# Mutating a nanobody against NADH-quinone oxidoreductase subunit C

The target is NADH-quinone oxidoreductase subunit C from an Armatimonadota bacterium.

Target sequence: MDVSETQAEKCVAVEKVRECFPEYFRDASTFRGEQTLVIAREGLLPVLQLLRDDPHLRFDFLADLTAVDFLPREPRFDIVYHLKSLSRNVRLRVKVGVPEEDAVIESAVALWPGAEWLEREVFDLFGICFRNHPDLRRILLPDEWEGHPLRKDFPMGKVAVSFTKTRAL

Starting nanobody, numbered sequentially along the chain: QVQLVESGGGLVQAGGSLRLSCGASGTTFIPNFMGWYRQASGKQRELVASITDEGIISYADSVKGRFTISRDNAKNTVYLQMNSLKPEDTAVYYCKALLFLRRDTNVYWGQGTQVTVSS

Folding the sequences together gives this model.
Amino acid sequence: MDVSETQAEKCVAVEKVRECFPEYFRDASTFRGEQTLVIAREGLLPVLQLLRDDPHLRFDFLADLTAVDFLPREPRFDIVYHLKSLSRNVRLRVKVGVPEEDAVIESAVALWPGAEWLEREVFDLFGICFRNHPDLRRILLPDEWEGHPLRKDFPMGKVAVSFTKTRAL
Amino acid sequence: QVQLVESGGGLVQAGGSLRLSCGASGTTFIPNFMGWYRQASGKQRELVASITDEGIISYADSVKGRFTISRDNAKNTVYLQMNSLKPEDTAVYYCKALLFLRRDTNVYWGQGTQVTVSS
């Protein structure tokens, strides 16, 4: 257990979150040079703002926002924020667990406008709602579509036609 | 020296209201984050409400619709308007501030103000 702390490079972002928001810190890991930070859903916006605005961090670019369904895990979903500091050329993955029975999380659009479309995609495919999103509606699937096809318990017989995100504007 | 001083706590009957204030002194910088936390006896401290210098507001689910956070940057003060108070809101309420200064981000806590809601 202590071996990882004595042999791993300290991550400035992880240390800053531990210092400023220990109440929301859950875990941190490094795999093949990629840093991952796990935080409580309740601390999402304060922690993300710290990561974006702290003078030593400056994660000013949201490169991607995705979700993973870990059924039967509790909480069932991870929301995954792929952040980058452009000036420091450093990446950070932030994961937040979201339970199935209350599949809601705050929108990050106030911090990065680019979150708007990414959050609509997650909503469309997983049924995870983003509070305070300016226009949370389906973007990939037709409005009439029932269910969320990237959920692990989505009925297998319902997928007759699949439209993917390869359709560009 | 930056100091946070809470005020406005006290004893109130269920259904009543209180307004907490937290003034930041010893700095001319506007805190980038200000939050109200509470700690009931025997429990861990929890976030109640927060507001950033960009106006991003968050509430704990247990207080949504009853509590309102606001700030007055001219006075370097954050407020928590607490309405429809319940006995489970009884706790010591703490103010927290983060300042993103040029050399580092500094964390400050107030000493707390007691809120007691009688049934």

All structures and outcomes here are computed predictions, untested by experiment.

## Round 1: Lys96→Asp

The nanobody's Lys96, in CDR3, forms a salt bridge with target Glu23 and hydrogen-bonds to the backbone of target Cys20. With Asp there, the design ranks far lower and has no reliable pose. Aspartate probably cannot replace that hydrogen bond, and it brings negative charge toward Glu23.

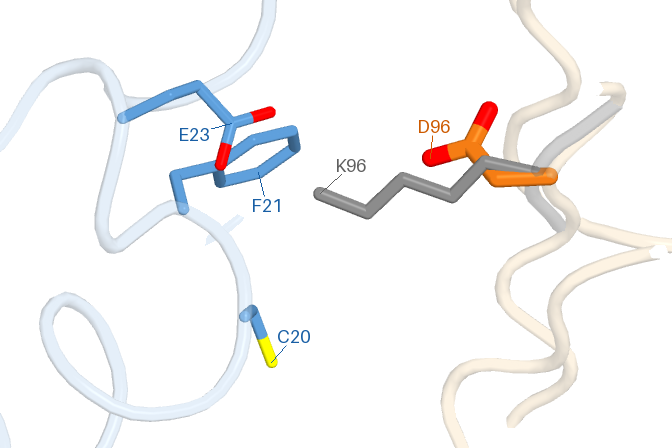
Lys96→Asp laid onto the earlier pose near target Cys20, Phe21 and Glu23, with the old side chain gray, the new one orange and target residues blue. The close-ups each come from a single predicted structure, whose polar contacts are dashed; only those that persist from model to model count as bonds in the text.

## Round 2: Leu98→Tyr + Arg102→Lys + Asp104→Gly

In CDR3, Leu98 rests against target Cys20 and Phe21, Arg102 grazes target Pro55, and Asp104 pairs with target Lys16. The variant ranks much lower, with no dependable placement. Crowding by tyrosine or the missing salt bridge could each be responsible.

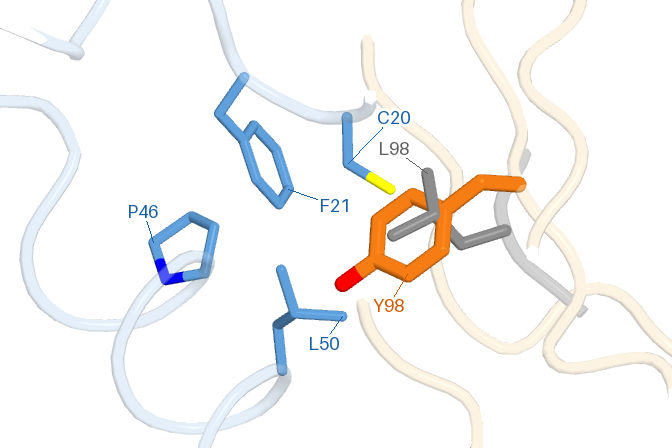
Leu98→Tyr with target Cys20, Phe21, Pro46 and Leu50.

## Round 3: Leu101→Gly + Val107→Ile

Leu101 only brushes target Pro55, while Val107 lies against target Cys20. This pair ranks higher and becomes the working design. Gly101 still skims Pro55, and Ile107 now reaches target Glu19 as well as Cys20. Its extra carbon may improve the packing, though glycine could also help the loop bend.

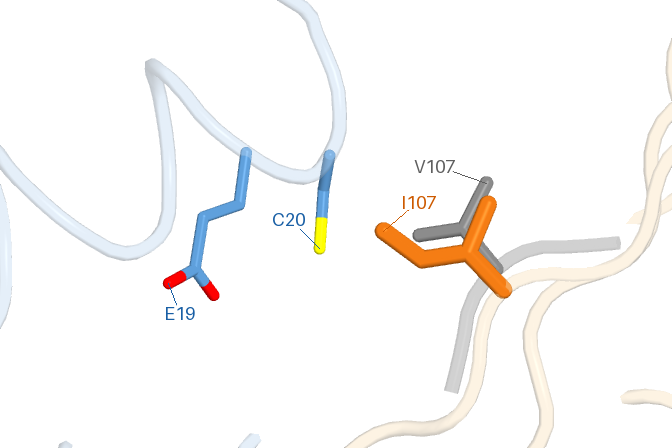
Val107→Ile beside target Glu19 and Cys20.

## Round 4: Asn32→Ser + Phe33→Val + Arg102→Tyr

In CDR1, Asn32 hardly meets target Gln49, while Phe33 sits against target Phe21 and Pro46. Arg102 lies at the edge of target Pro55. The design falls far lower and cannot be placed with confidence. The likeliest cause is that valine leaves the aromatic ring's space unfilled.

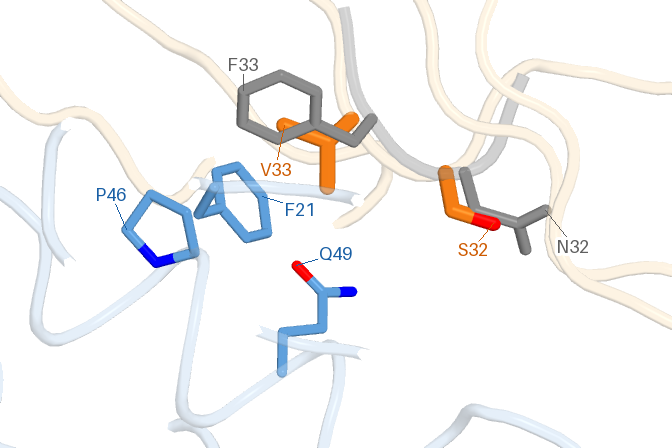
Phe33→Val and Asn32→Ser near target Phe21, Pro46 and Gln49.

## Round 5: Glu54→Leu + Ser58→Val + Arg103→Asp

Glu54, in CDR2, forms a salt bridge with target Arg52 but also lies near the target's negative Asp53. Ser58 grazes target Glu42, and Arg103 hydrogen-bonds through its backbone to target His56. The trio ranks far higher and is carried forward.

Leu54 now packs against target Gln49 and Val58 against target Pro46. Asp103 keeps the backbone bond, and the neighbouring Asp104 settles against His56. Nonpolar packing may be worth more here than a salt bridge offset by repulsion, but no single mutation can take the credit.

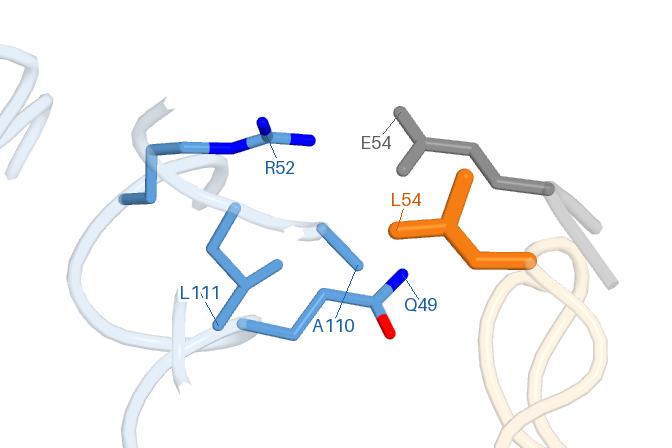
Glu54→Leu with target Gln49, Arg52, Ala110 and Leu111.

## Round 6: Asp103→Asn + Ile107→Arg

Asp103 makes its backbone bond to target His56, and Ile107 covers target Glu19 and Cys20. The result ranks far below the working design. Those contacts all survive, and Arg107 even adds a hydrogen bond to the Glu19 backbone, so they leave the drop unexplained.

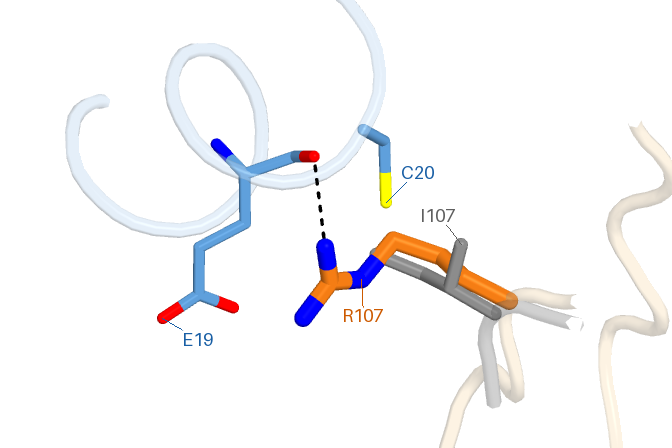
Ile107→Arg beside target Glu19 and Cys20.

## Round 7: Gly101→Gln + Thr105→Ser

Gly101 skims target Pro55, and Thr105 hydrogen-bonds to target Asp54. Together the mutations rank much lower. Gln101 finds no lasting partner, while Ser105 bonds to target Lys16 as well as Asp54. However, Leu98 loses target Cys20 and Ile107 loses target Glu19, suggesting that CDR3 shifts at the expense of its packing.

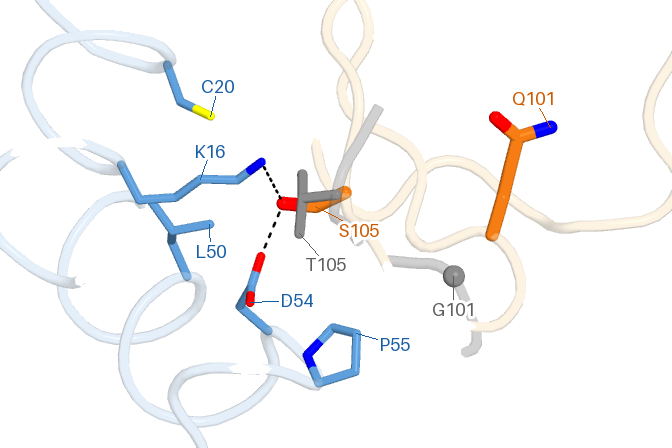
Thr105→Ser and Gly101→Gln near target Lys16, Cys20, Leu50, Asp54 and Pro55.

## Round 8: Leu54→Gly

Leu54 leans on target Gln49. Removing its side chain sends the design far lower. Gly54 has no stable contact, and over in CDR3, Asp104 slips off target His56. This lone mutation shows that position 54 matters, probably through its packing on Gln49, though glycine may also loosen CDR2.

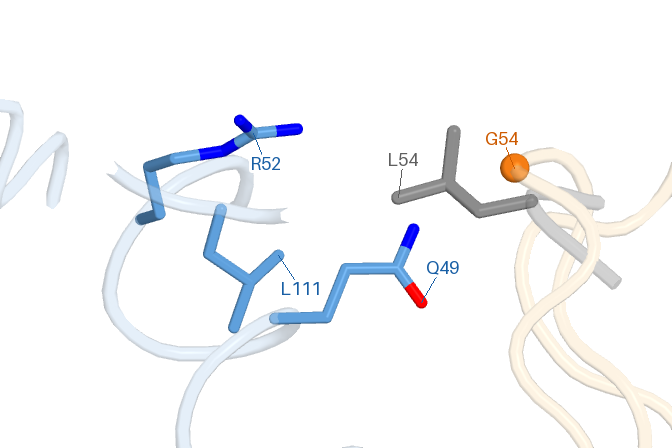
Leu54→Gly near target Gln49, Arg52 and Leu111.

## Round 9: Phe33→Tyr + Leu54→Lys + Asp103→Asn

Phe33 contacts target Phe21 and Pro46, Leu54 contacts target Gln49, and Asp103 bonds to target His56. The variant ranks about level, and the working design stays. Tyr33 preserves the ring's contacts, and Lys54 still packs on Gln49 despite the positive target Arg52 nearby, so its long carbon chain may stand in for leucine.

Asn103 only grazes His56, and Asp104 loses its salt bridge to target Lys16, while Lys96 regains one with target Glu23. Asparagine's tolerability here casts suspicion on Arg107 in round 6.

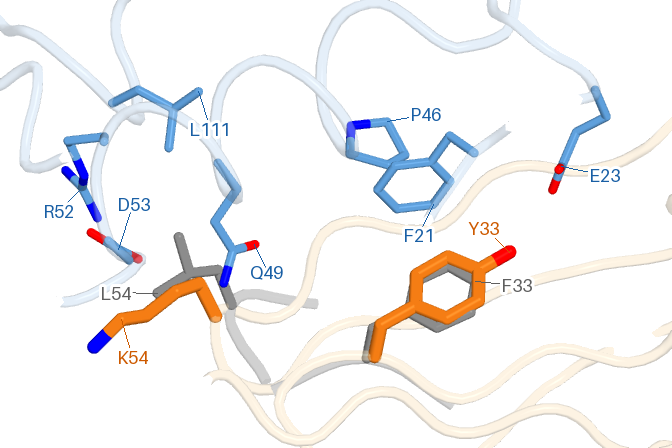
Leu54→Lys and Phe33→Tyr with target Phe21, Pro46, Gln49 and Arg52 among the surrounding residues.

## Round 10: Val58→Phe

Val58 sits against target Pro46. Phenylalanine ranks far lower. The pose changes: Phe58 lands on target Glu106, and Leu54 comes off target Gln49. The ring appears too big for valine's place, so the nanobody moves to accommodate it.

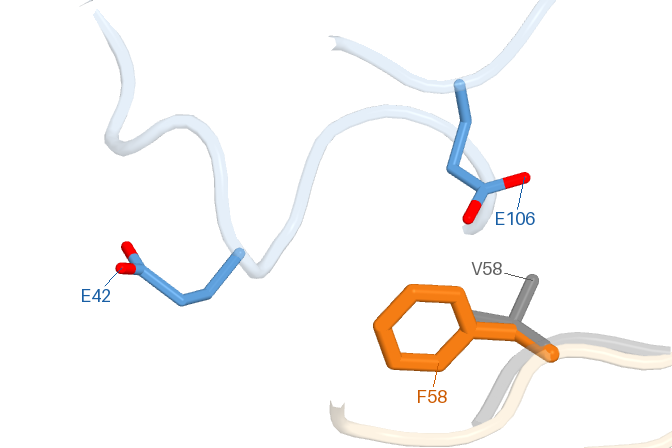
Val58→Phe near target Glu42 and Glu106, with the old binder laid onto the new pose.

## Round 11: Asp103→His + Thr105→Val

Asp103 bonds to target His56 through its backbone, and Thr105 bonds to target Asp54. This combination ranks lower. His103 retains the backbone bond, though Asp104 no longer rests on His56. Val105 touches target Cys20 and Asp54 but has no hydroxyl to offer the aspartate, a plausible cost.

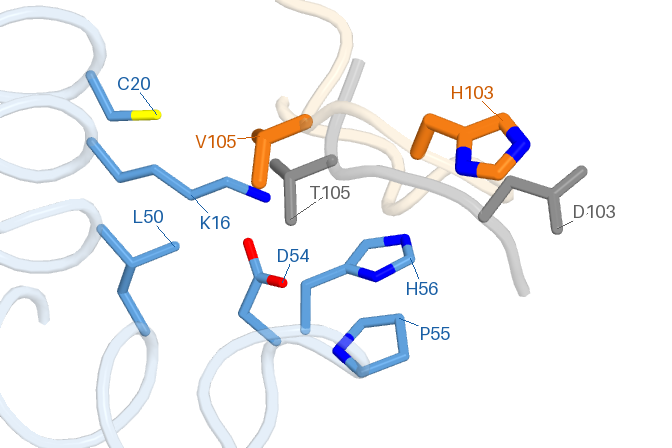
Thr105→Val and Asp103→His near target Lys16, Cys20, Asp54 and His56.

## Round 12: Val58→Ser + Gly101→Leu

Val58 packs against target Pro46, and Gly101 lightly touches target Pro55. Restoring both starting residues gives a lower rank. Leu101 just brushes Pro55, while Ser58 holds no lasting contact. The lost packing on Pro46 is the visible explanation, although position 101 may contribute.

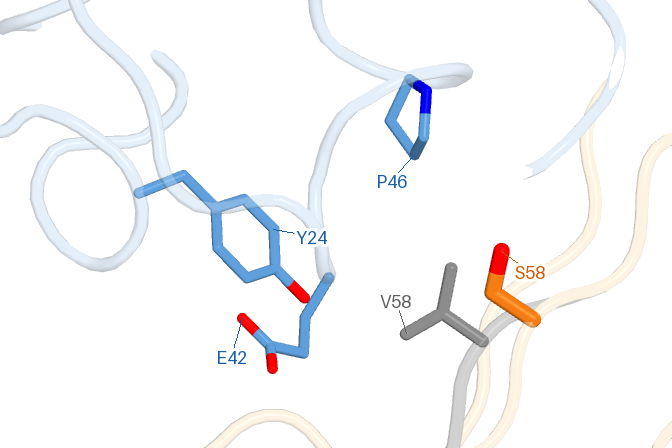
Val58→Ser near target Tyr24, Glu42 and Pro46.

## Round 13: Leu98→Arg + Phe100→Trp

Leu98 covers target Cys20 and Phe21, and Phe100 lies against target Leu50 and Asp53. The design ranks far lower, and no trustworthy pose emerges. Arginine would put a charge on a nonpolar patch, and tryptophan may be too bulky; either could disrupt the fit.

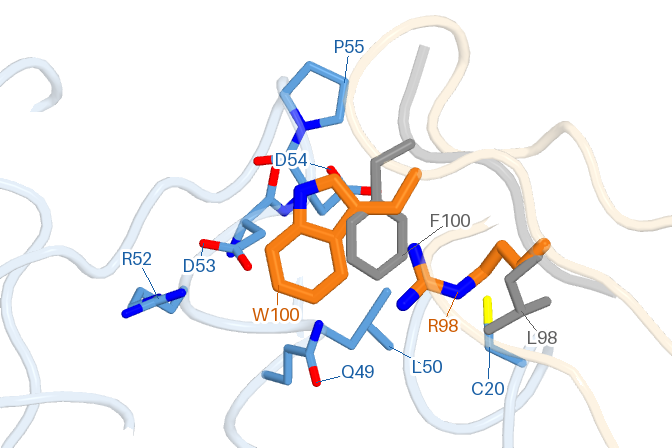
Phe100→Trp and Leu98→Arg laid onto the earlier pose near target Cys20, Gln49, Leu50 and Asp53.

## Round 14: Ile56→Phe

The nanobody's Ile56, in CDR2, touches target Leu45. Phenylalanine ranks higher and joins the working design. Its ring keeps Leu45 and extends to target Ala110 and Leu111, while Phe100 picks up target Gln49. Fuller coverage of this hydrophobic patch probably explains the gain.

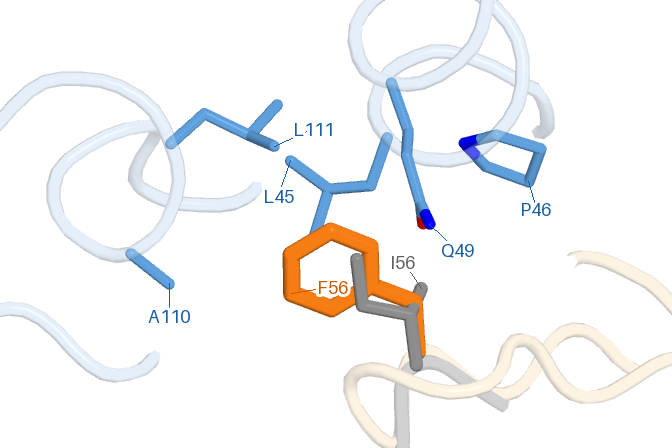
Ile56→Phe with target Leu45, Pro46, Gln49, Ala110 and Leu111.

## Round 15: Leu54→Glu + Phe56→Leu + Asp103→Arg

Leu54 rests on target Gln49, Phe56 spans target Leu45, Ala110 and Leu111, and Asp103 bonds to target His56. The new design ranks much lower. Arg103 keeps the backbone bond, but Leu56 reaches only Leu111. Glu54 recovers its salt bridge to target Arg52, along with its unfavorable closeness to target Asp53. The salt bridge seemingly cannot make up for the packing given away.

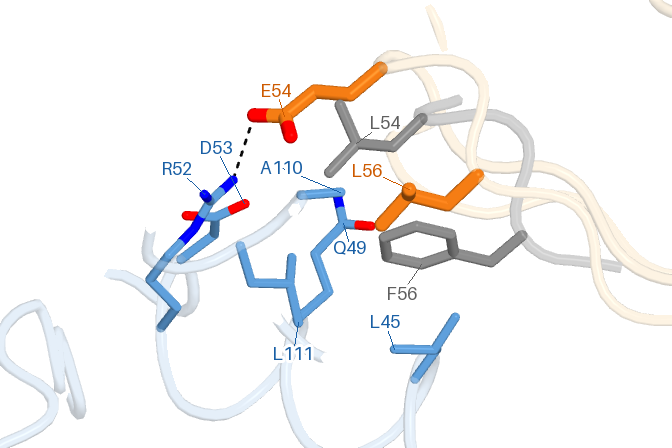
Phe56→Leu and Leu54→Glu near target Leu45, Gln49, Arg52, Asp53 and Leu111.

## Round 16: Phe33→Tyr + Leu99→Arg + Phe100→Tyr

Phe33 meets target Phe21 and Pro46, Leu99 has no regular partner, and Phe100 meets target Gln49, Leu50 and Asp53. The ranking is essentially unchanged, so the mutations are not kept. Both tyrosines reproduce the phenylalanine contacts, and Arg99 stays clear of the target. The rings seem to matter more than the added hydroxyls.

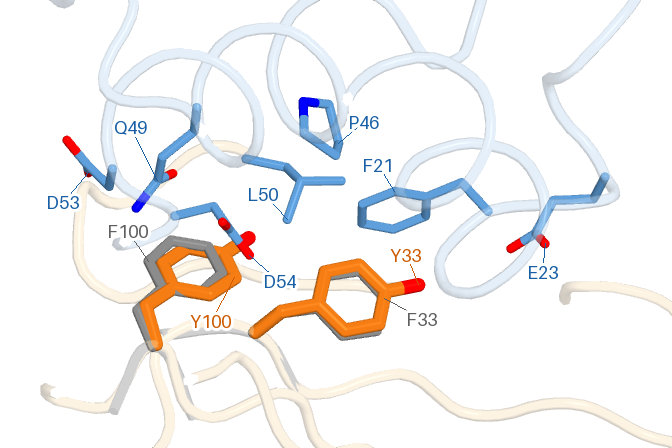
Phe100→Tyr and Phe33→Tyr with target Phe21, Pro46, Gln49, Leu50 and Asp53.

## Round 17: Leu54→Val + Phe56→Leu + Asp104→Tyr

Leu54 contacts target Gln49, Phe56 covers target Leu45, Ala110 and Leu111, and Asp104 pairs with target Lys16 while touching target His56. These mutations rank far lower. Val54 scarcely reaches Gln49, and Leu56 misses Ala110. Tyr104 trades the salt bridge for a hydrogen bond to target Glu19, and Asp103 loses its bond to His56. Any of these losses could contribute.

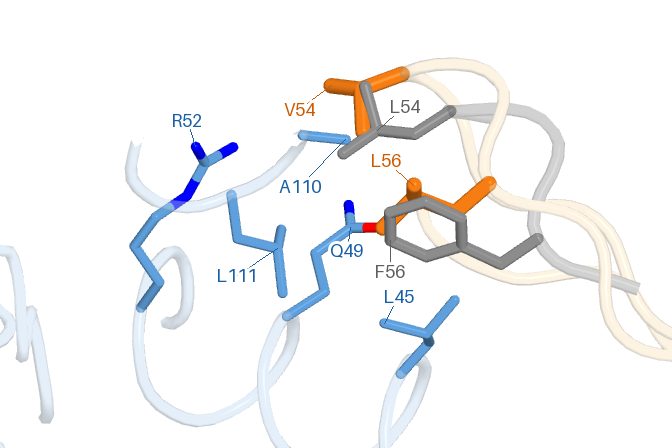
Phe56→Leu and Leu54→Val near target Leu45, Gln49, Ala110 and Leu111.

## Round 18: Leu98→Ile + Gly101→Asn + Asp103→Glu

Leu98 lies on target Cys20 and Phe21, Gly101 skims target Pro55, and Asp103 bonds to target His56. The variant ranks about the same and is not adopted. Each replacement keeps its predecessor's contacts, which suggests that isoleucine is a fair substitute at 98 and that glycine is not essential at 101.

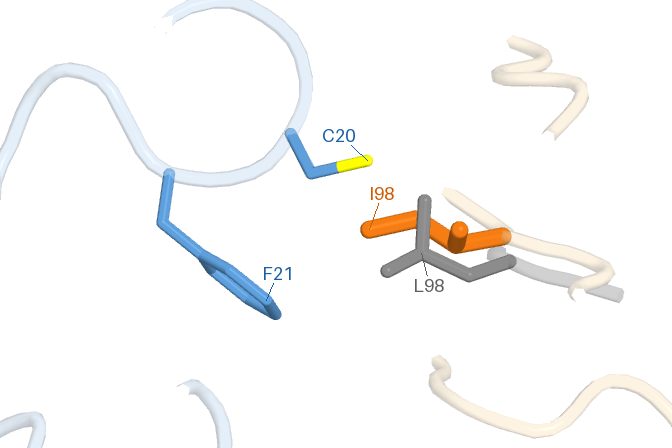
Leu98→Ile beside target Cys20 and Phe21.

## The final design

The best design comes from round 14 and carries Glu54→Leu + Ile56→Phe + Ser58→Val + Leu101→Gly + Arg103→Asp + Val107→Ile. It ranks far higher than the start, with a confidently predicted interface.

Final sequence: QVQLVESGGGLVQAGGSLRLSCGASGTTFIPNFMGWYRQASGKQRELVASITDLGFIVYADSVKGRFTISRDNAKNTVYLQMNSLKPEDTAVYYCKALLFGRDDTNIYWGQGTQVTVSS

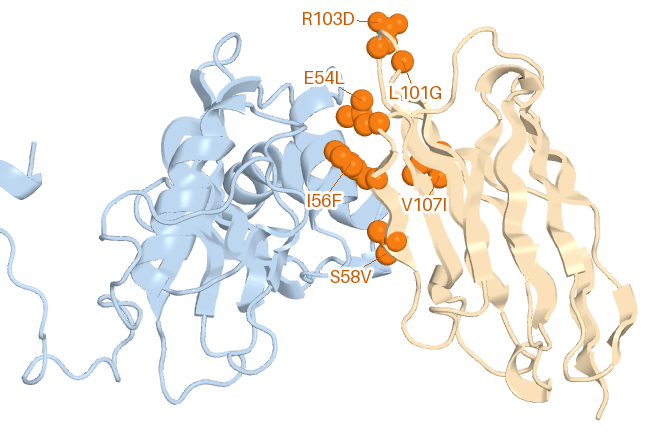
The final complex, with the target pale blue, the nanobody pale orange and side chains that differ from the start as orange spheres.

## What this target wants

The predictions favor well-fitted nonpolar packing in CDR2, where single mutations give the clearest evidence. Position 54 prefers a side chain long enough to lie on target Gln49, such as leucine. Position 56 prefers phenylalanine across target Leu45, Ala110 and Leu111, and position 58 a compact valine on target Pro46.

Elsewhere they favor phenylalanine or tyrosine at 33, against target Phe21 and Pro46, and at 100, against target Gln49, Leu50 and Asp53. Leucine or isoleucine at 98 and isoleucine at 107 suit the surface around target Cys20.

The favored polar contacts are Lys96 to the target's Cys20 backbone, Thr105 to target Asp54 and, less certainly, Asp104 to target Lys16. Position 103 bonds through its backbone and accepts some variety. The nanobody's Tyr37 bonds to target Glu23, and its Thr52 and Asp53 to target Gln49, but these are never varied.

The predictions argue against aspartate at 96, glycine at 54 and phenylalanine at 58. Combined mutations also counsel against valine at 33, leucine at 56, and tyrosine or arginine at 98. New hydrogen bonds and salt bridges are a poor guide here, since several appear in designs that rank far lower.